# Design review: a minibinder against a uracil-DNA glycosylase-like protein

The target was a uracil-DNA glycosylase-like domain-containing protein from Pseudomonadota.

Target sequence: MNTQDTRRHRVYSQPAGILNKWVDARSLGARRLPYFDPLDGGGDASVLILLESPARDCSWPRFVSRDNTGPSQRNLKRFLEQACLAREQTILWNIYPWLPELDSPAEAITRSKITEGVTLLKEVMDLLPCLRVVVLAGRVAQRAAPEIEHHRPEVRLFAMPHPSPLSVCQHPDVAKDIVATLARAANVASV

Starting binder sequence: NNLKEKVKALNILFKELEKKFGKNEKSQEKIDEAYMKAFKLALEGEITREEIEEEFEKVAKELK

The two are predicted to dock like this:
């Protein structure tokens, strides 16, 4: 009922198409990856927003998208709008990118899972020639900072609180810090 | 709409700061902090366009 049909029809359209062919090449068996949102900037993106992990959801095809249902995604969409950030400038991903198994209990993201996810993140960044800025959302994603700095030393890094309701409700300044960080990232990334 | 105009001014002015002074991490951090402070004030309606311009000039002077 949302934008799902539009995204489904555009999975392989550029600029997202190159990334989503990479997703298919990496998505095997029980360990499936979500697609990059074809409504975002895709391979042309200059700002990568790196989150923690995909939400538990049975819908397919699955996208990493501000338009997904869920409270973190609703917050992120609102903050991106408030930051006046062009959608075509952005791409969303997760440090642990694999979709959870719906019938399995939630598991903590361990150091070894972060190492696995960062291996894929480096491959994703190789497909982002216009990338200028990475925004690291939450403490788990921030653990990728050293590897990003090594792999793409020209890219600027910003850290922000995670957009989840649990993070945002802790202090009134959290939402404002998120929006200000996103706005600065977009400004730095613009030509 | 008033926020969008303030953000546009802030973005133009702070892009100029980045071009002139953004060569090292200390200068980048100062520009980032000043930008985010001004942006948060703009979100709350607590800064005028003129005050954004004054902040730009203050930061430029400090970075010389």
């Amino acid at each position: 009922m949302n934008t799902q049909d539009t995204r489904r029809h555009r999975v392989y359209s550029q600029p997202a198409g190159i990334l989503n062919k990479w997703v298919d090449a990496r998505s095997l068996g029980a360990r499936r990856l979500p697609y990059f949102d074809p409504l975002d900037g895709g391979g042309d993106a200059s700002v990568l927003i790196l989150l923690e992990s995909p939400a538990r959801d049975c819908s397919w095809p699955r996208f990493v998208s501000r338009d997904n249902t869920g409270p973190s995604q609703r917050n992120l969409k609102r903050f991106l709008e408030q930051a006046c950030l062009a959608r075509e400038q952005t791409i969303l991903w997760n440090i642990y990118p694999w979709l959870p198994e719906l019938d399995s209990p939630a598991e903590a993201i361990t150091r070894s899972k972060i190492t696995e996810g960062v291996t894929l993140l480096k491959e994703v960044m190789d497909l982002l020639p216009c990338l200028r800025v990475v925004v690291l959302a939450g403490r788990v994603a921030q653990r990728a900072a050293p590897e990003i700095e090594h792999h793409r030393p020209e890219v600027r890094l910003f850290a922000m609180p995670h957009p989840s309701p649990l993070s945002v409700c802790q202090h009134p300044d959290v939402a404002k810090d998120i929006v200000a960080t996103l706005a600065r990232a977009a400004n730095v990334a613009s030509v | 709409n008033n926020l969008k105009e303030k953000v546009k001014a802030l973005n133009i002015l702070f892009k100029e700061l980045e071009k002139k002074f953004g060569k090292n991490e200390k200068s980048q951090e100062k520009i980032d902090e000043a930008y985010m402070k001004a942006f948060k004030l703009a979100l709350e309606g607590e800064i005028t366009r003129e005050e954004i311009e004054e902040e730009f000039e203050k930061v430029a002077k400090e970075l010389k």

All structures and binding effects described here were predicted by computation, and none was measured in a laboratory.

## Candidate 1: Q28R and Y35F

With binder replacements Q28R and Y35F, predicted target engagement was comparable to that of the template (the best design so far, initially the starting binder). R28 still lay against target R156, despite their like charges. F35 lost tyrosine's hydrogen bond to the target A183 backbone but kept its packing, suggesting that the hydroxyl was dispensable. Neither replacement was kept.

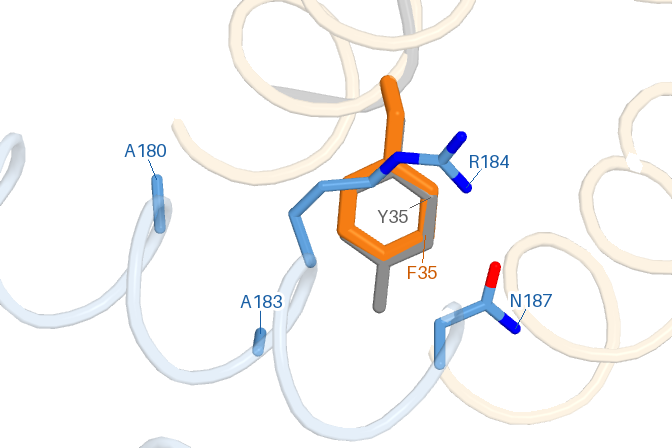
Y35F beside target A180, A183, R184 and N187, with the old side chain gray, the new one orange and target residues blue. The close-ups each come from a single predicted structure, whose polar contacts are dashed; the description keeps to bonds found in a majority of the models.

## Candidate 2: D32E and Y35S

D32E and Y35S, when placed in the template, shifted predicted binding very unfavorably. D32 had formed salt bridges with target R156 and R184, while Y35 had covered target A183, R184 and N187. The candidate could not be positioned reliably, so disruption of those contacts was only an inference.

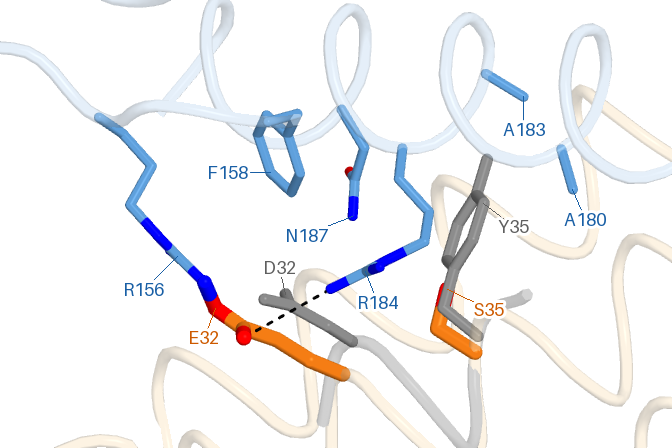
D32E and Y35S with target R156, F158, A180, A183, R184 and N187.

## Candidate 3: E25K and M36I

Due to E25K and M36I, the modelled interaction was reinforced. E25 had lacked a stable partner, whereas K25 formed a salt bridge with target E149. The branched I36 kept methionine's contact with target A180 and traded F158 and R184 for T181. Either charge pairing or a closer fit could have helped. Both replacements entered the template.

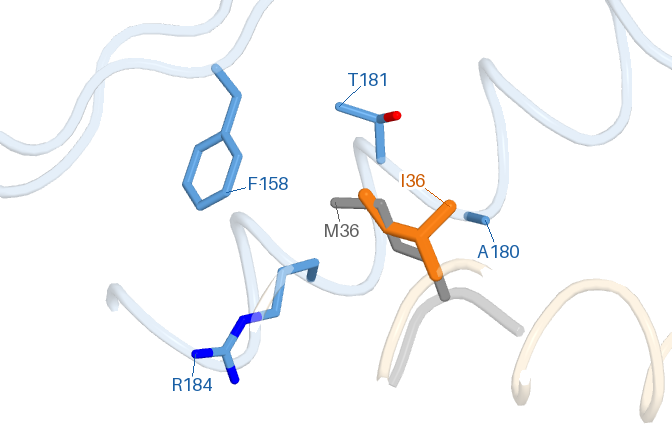
M36I among target F158, A180, T181 and R184.

## Candidate 4: K25E and I31W

The model estimated that K25E and I31W greatly diminished binding. Reversing the charge removed the bridge to target E149, and W31, like isoleucine, only grazed target R184. The binder's N-terminal end gained contacts with target Q82 and C84, but binder N11 and K15 lost their hydrogen bonds to target N187, suggesting that helix 1 had shifted.

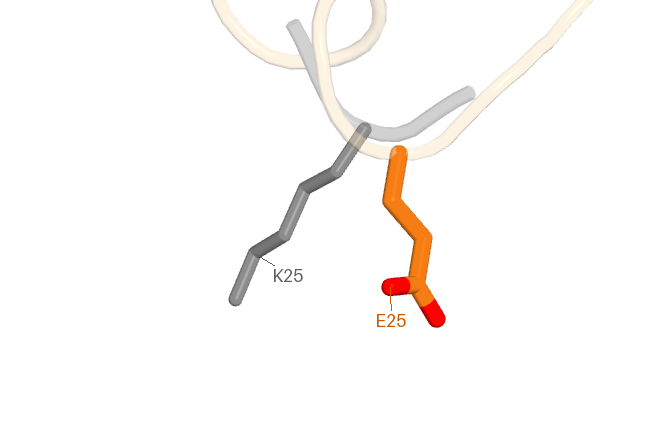
K25E, with the old binder laid onto the new pose and no target residue near enough to draw.

## Candidate 5: Q28E and D32L

The predicted effect of Q28E and D32L was a large reduction in target engagement. Q28 had hydrogen-bonded to target R156, and D32 had paired with both R156 and R184. No dependable pose emerged, but leucine cannot form salt bridges and probably left those arginines short of a partner.

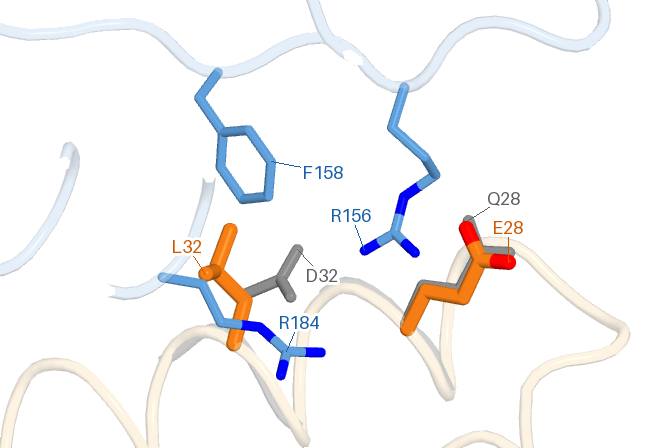
Q28E and D32L laid onto the earlier design's pose, with target R156, F158 and R184.

## Candidate 6: K25M and D32E

Placed in the template, K25M and D32E moved computed binding sharply downward. Neutral M25 gave up the bridge to target E149. E32 still touched target F158 but lost both arginine bridges despite keeping its charge, perhaps because the extra methylene put the carboxylate out of position.

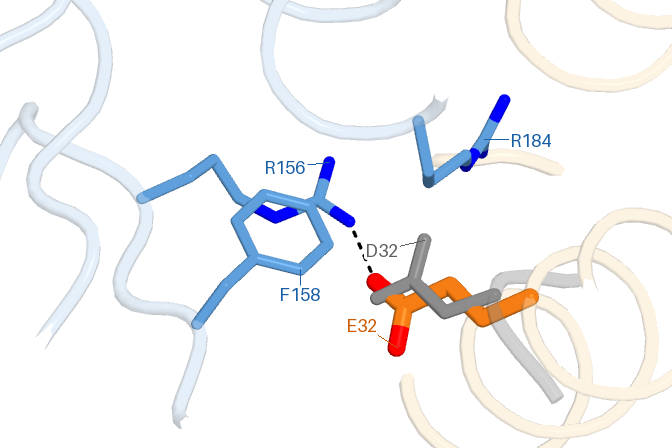
D32E beside target R156, F158 and R184.

## Candidate 7: E18Q and F39Y

After E18Q and F39Y, the predicted interaction was essentially undisturbed. Q18 exchanged salt bridges with target R156 and R184 for a hydrogen bond to R184 and packing against V188, which may have compensated. Y39 covered the same nonpolar target patch as phenylalanine: V179, A180 and A183. The template stayed unchanged.

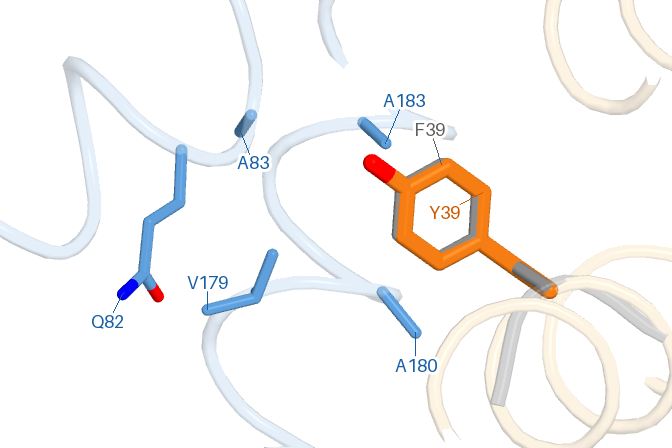
F39Y with target Q82, A83, V179, A180 and A183.

## Candidate 8: D32E and L43I

D32E and L43I were estimated to diminish binding severely. E32 again lost the bridges to target R156 and R184, while I43 kept leucine's contact with target K176 but not V179. The repeated loss pointed to a need for aspartate's shorter reach, although D32E was never tried alone.

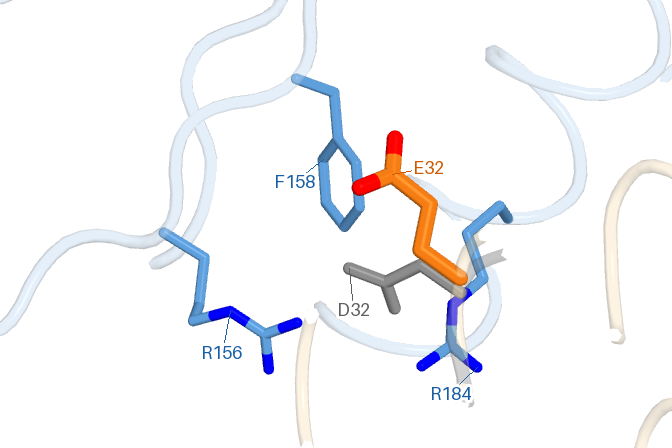
D32E with target R156, F158 and R184.

## Candidate 9: Q28S and I36N

With Q28S and I36N, computed engagement fell far below the template's. S28 kept a hydrogen bond to target R156 but no longer rested against it. N36 set a polar amide against target A180 and lost T181. The bridge from binder K25 to target E149 also disappeared, so poorer packing may have loosened helix 2.

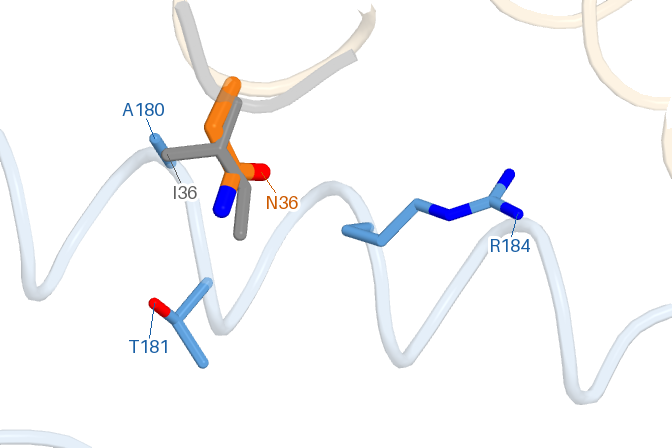
I36N near target A180, T181 and R184.

## Candidate 10: E18P and I36V

Introducing E18P and I36V shifted predicted binding strongly for the worse. Proline removed the bridges to target R156 and R184 and, lacking a backbone NH, may have distorted helix 1. The smaller V36 reached target A180 but not T181, and binder K25 lost its bridge to target E149.

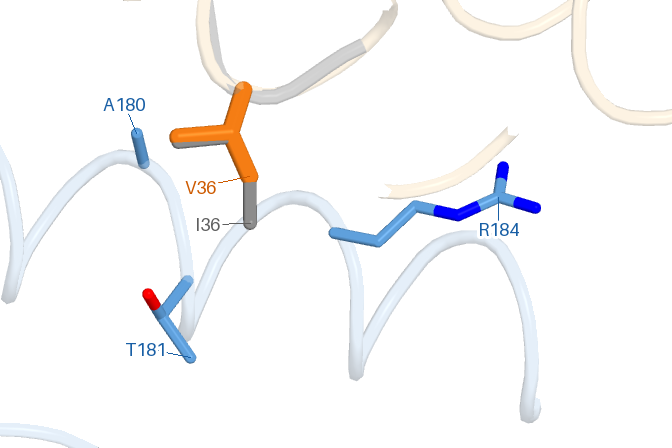
I36V near target A180, T181 and R184.

## Candidate 11: L3F and E53R

Owing to L3F and E53R, the computed interaction was strengthened. L3 had made no lasting contact, while the larger F3 just brushed target Q82 and C84. Position 53, on helix 3, had no stable target partner before or after. These sparse contacts did not explain the gain. Both replacements were carried into the template.

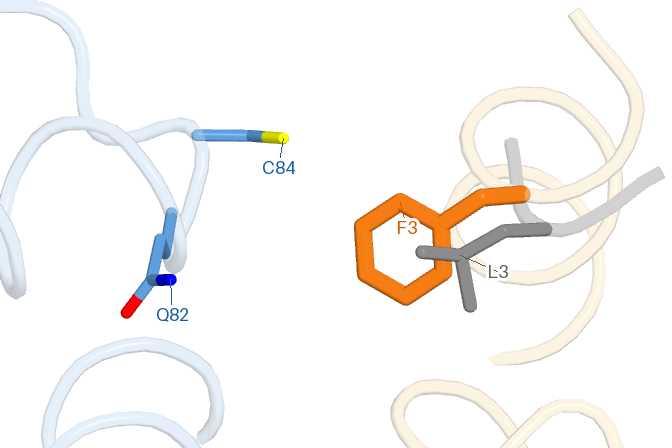
L3F beside target Q82 and C84.

## Candidate 12: Q28R and E44A

The model estimated that Q28R and E44A left binding about the same. R28 lost glutamine's hydrogen bond to target R156 and brought a like charge beside it. A44 gave up a salt bridge with target K176 but also removed an acid near target D173, so those effects may have offset each other. Neither replacement was adopted.

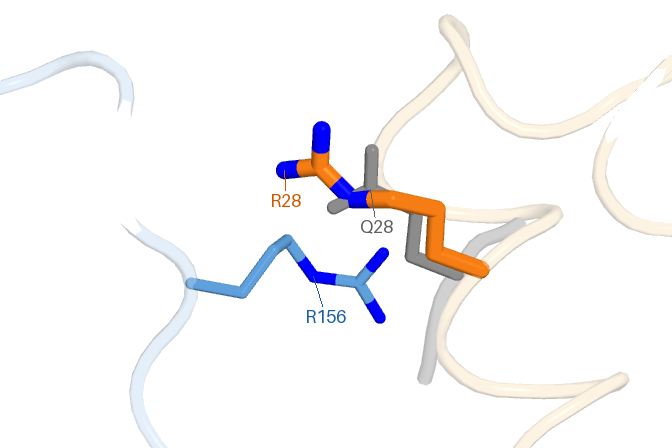
Q28R beside target R156.

## Candidate 13: F39T and L43F

Under F39T and L43F, predicted engagement was reduced relative to the template. T39 touched only target A180, where the ring had also covered V179 and A183. F43 kept leucine's contacts and added target Q82, but this and gains elsewhere apparently did not make up for the missing ring.

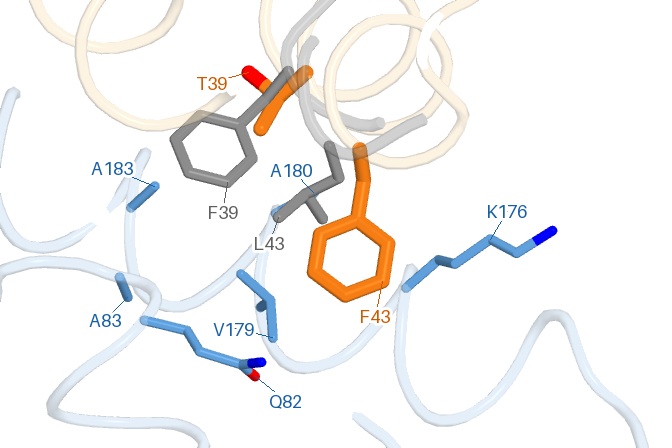
F39T and L43F with target Q82, A83, K176, V179, A180 and A183.

## Candidate 14: Q28D and K40Y

Q28D and K40Y, once in the template, made modelled binding much weaker. D28 gained a salt bridge with target R156. Y40 contacted target D173 and K176 but surrendered lysine's bridge to D177 and its packing against A180. That loss was a plausible cause, though the two replacements were not separated.

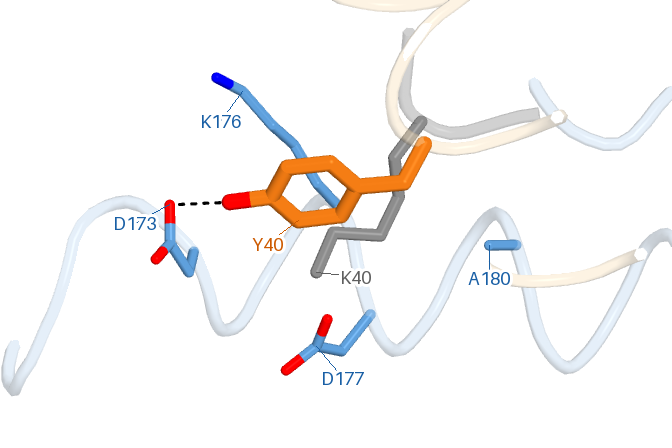
K40Y among target D173, K176, D177 and A180.

## Candidate 15: E18D and I31D

Due to E18D and I31D, the predicted interaction was badly undermined. The shorter D18 held target R184 but lost R156. Position 31 remained at the margin of target R184, so any cost there may have come from replacing a hydrophobic residue with a charge within the binder's own fold.

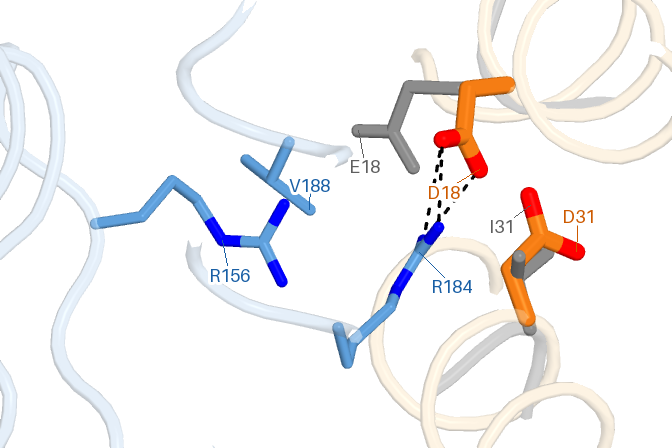
E18D and I31D with target R156, R184 and V188.

## Candidate 16: F14I and E18D

By the model's estimate, F14I and E18D diminished binding. D18 again bridged only to target R184, while I14, like phenylalanine, skimmed target R184 and N187. Binder N11 and K15 lost hydrogen bonds to target N187, suggesting that helix 1 was less well seated.

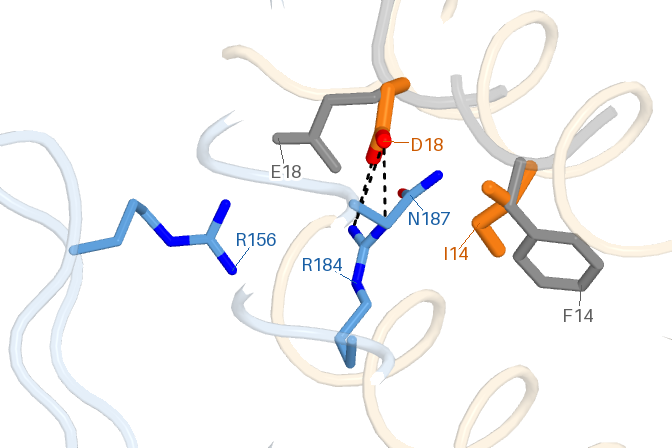
F14I and E18D with target R156, R184 and N187.

## Candidate 17: K25E and Y35W

The computed effect of K25E and Y35W was a steep drop in engagement. In this template K25 only grazed target E149, and E25 had no stable contact. W35 kept tyrosine's packing partners, but binder N11 and K15 lost backbone hydrogen bonds around target N187 and V188, although N11 gained another bond to N187. Tryptophan's bulk or repulsion between the acids could have contributed.

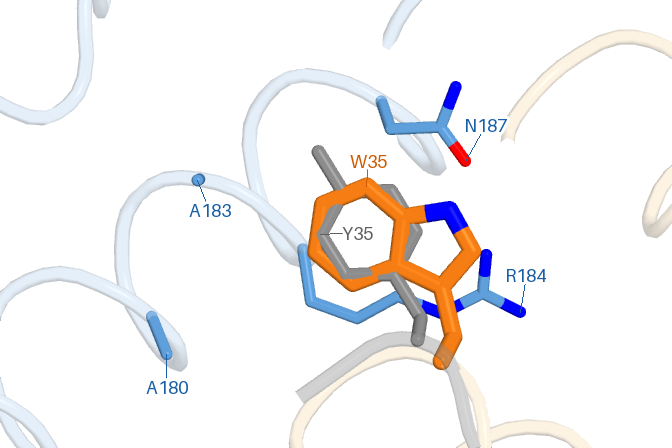
Y35W beside target A180, A183, R184 and N187.

## Candidate 18: F3L and E44H

F3L and E44H, when placed in the template, shifted predicted binding unfavorably. L3 lost the light contact with target Q82 and C84, and H44 lay against target K176 without a salt bridge. Since candidate 12 had tolerated losing that bridge, the result hinted that F3 mattered, without isolating it.

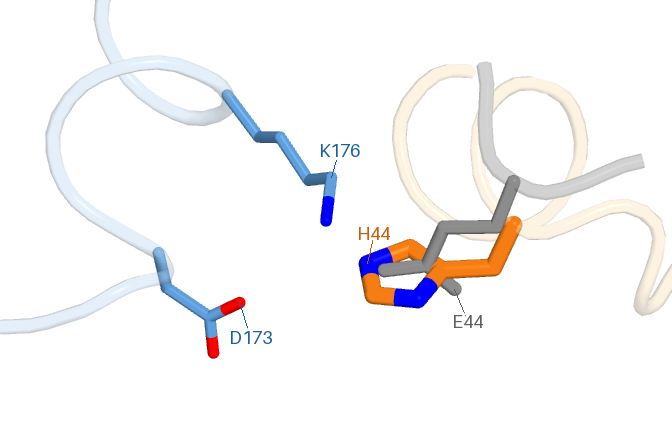
E44H beside target D173 and K176.

## The best design and what the predictions favored

Candidate 11 was the best overall. It carried L3F, E25K, M36I and E53R, and was predicted to bind far better than the starting design.

Final binder sequence: NNFKEKVKALNILFKELEKKFGKNKKSQEKIDEAYIKAFKLALEGEITREEIREEFEKVAKELK

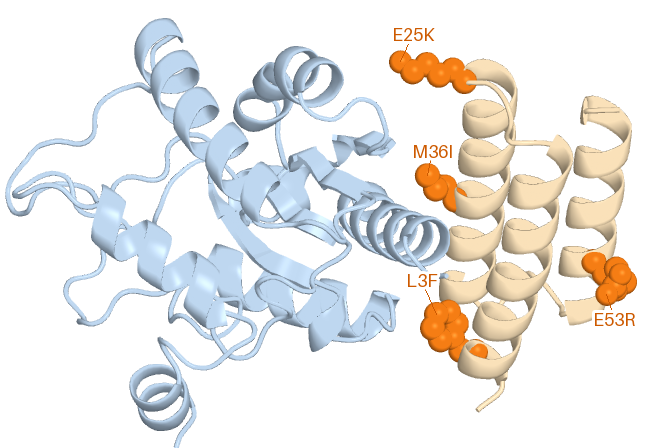
The final complex, with the target pale blue, the binder pale orange and side chains that differ from the start as orange spheres.

The predictions favored two binder acids facing target R156 and R184: glutamate at 18 and aspartate at 32. Length appeared to matter as well as charge, since every candidate with D18 or E32 fared worse, while one with Q18 held level. Nearby, binder N11 and K15 hydrogen-bonded to the target stretch from N187 to S190.

Against the target helix bearing V179, A180 and A183, the favored binder offered aromatic rings at 35 and 39, isoleucine at 36 and leucine at 43. Phenylalanine or tyrosine was tolerated at either ring position. Around this patch, lysine at 40 paired with target D177 and lysine at 25 lay near target E149, while positions 28 and 44 accepted some change. Binder F3 and R53 were favored as a pair, for unclear reasons.

Replacements always came in pairs, so individual warnings remained inferences. The predictions argued against replacing binder D32 or K40, putting aspartate or proline at 18, removing the positive charge at 25, placing tryptophan or aspartate at 31, shrinking the side chains at 35, 36 or 39, and enlarging 35 to tryptophan.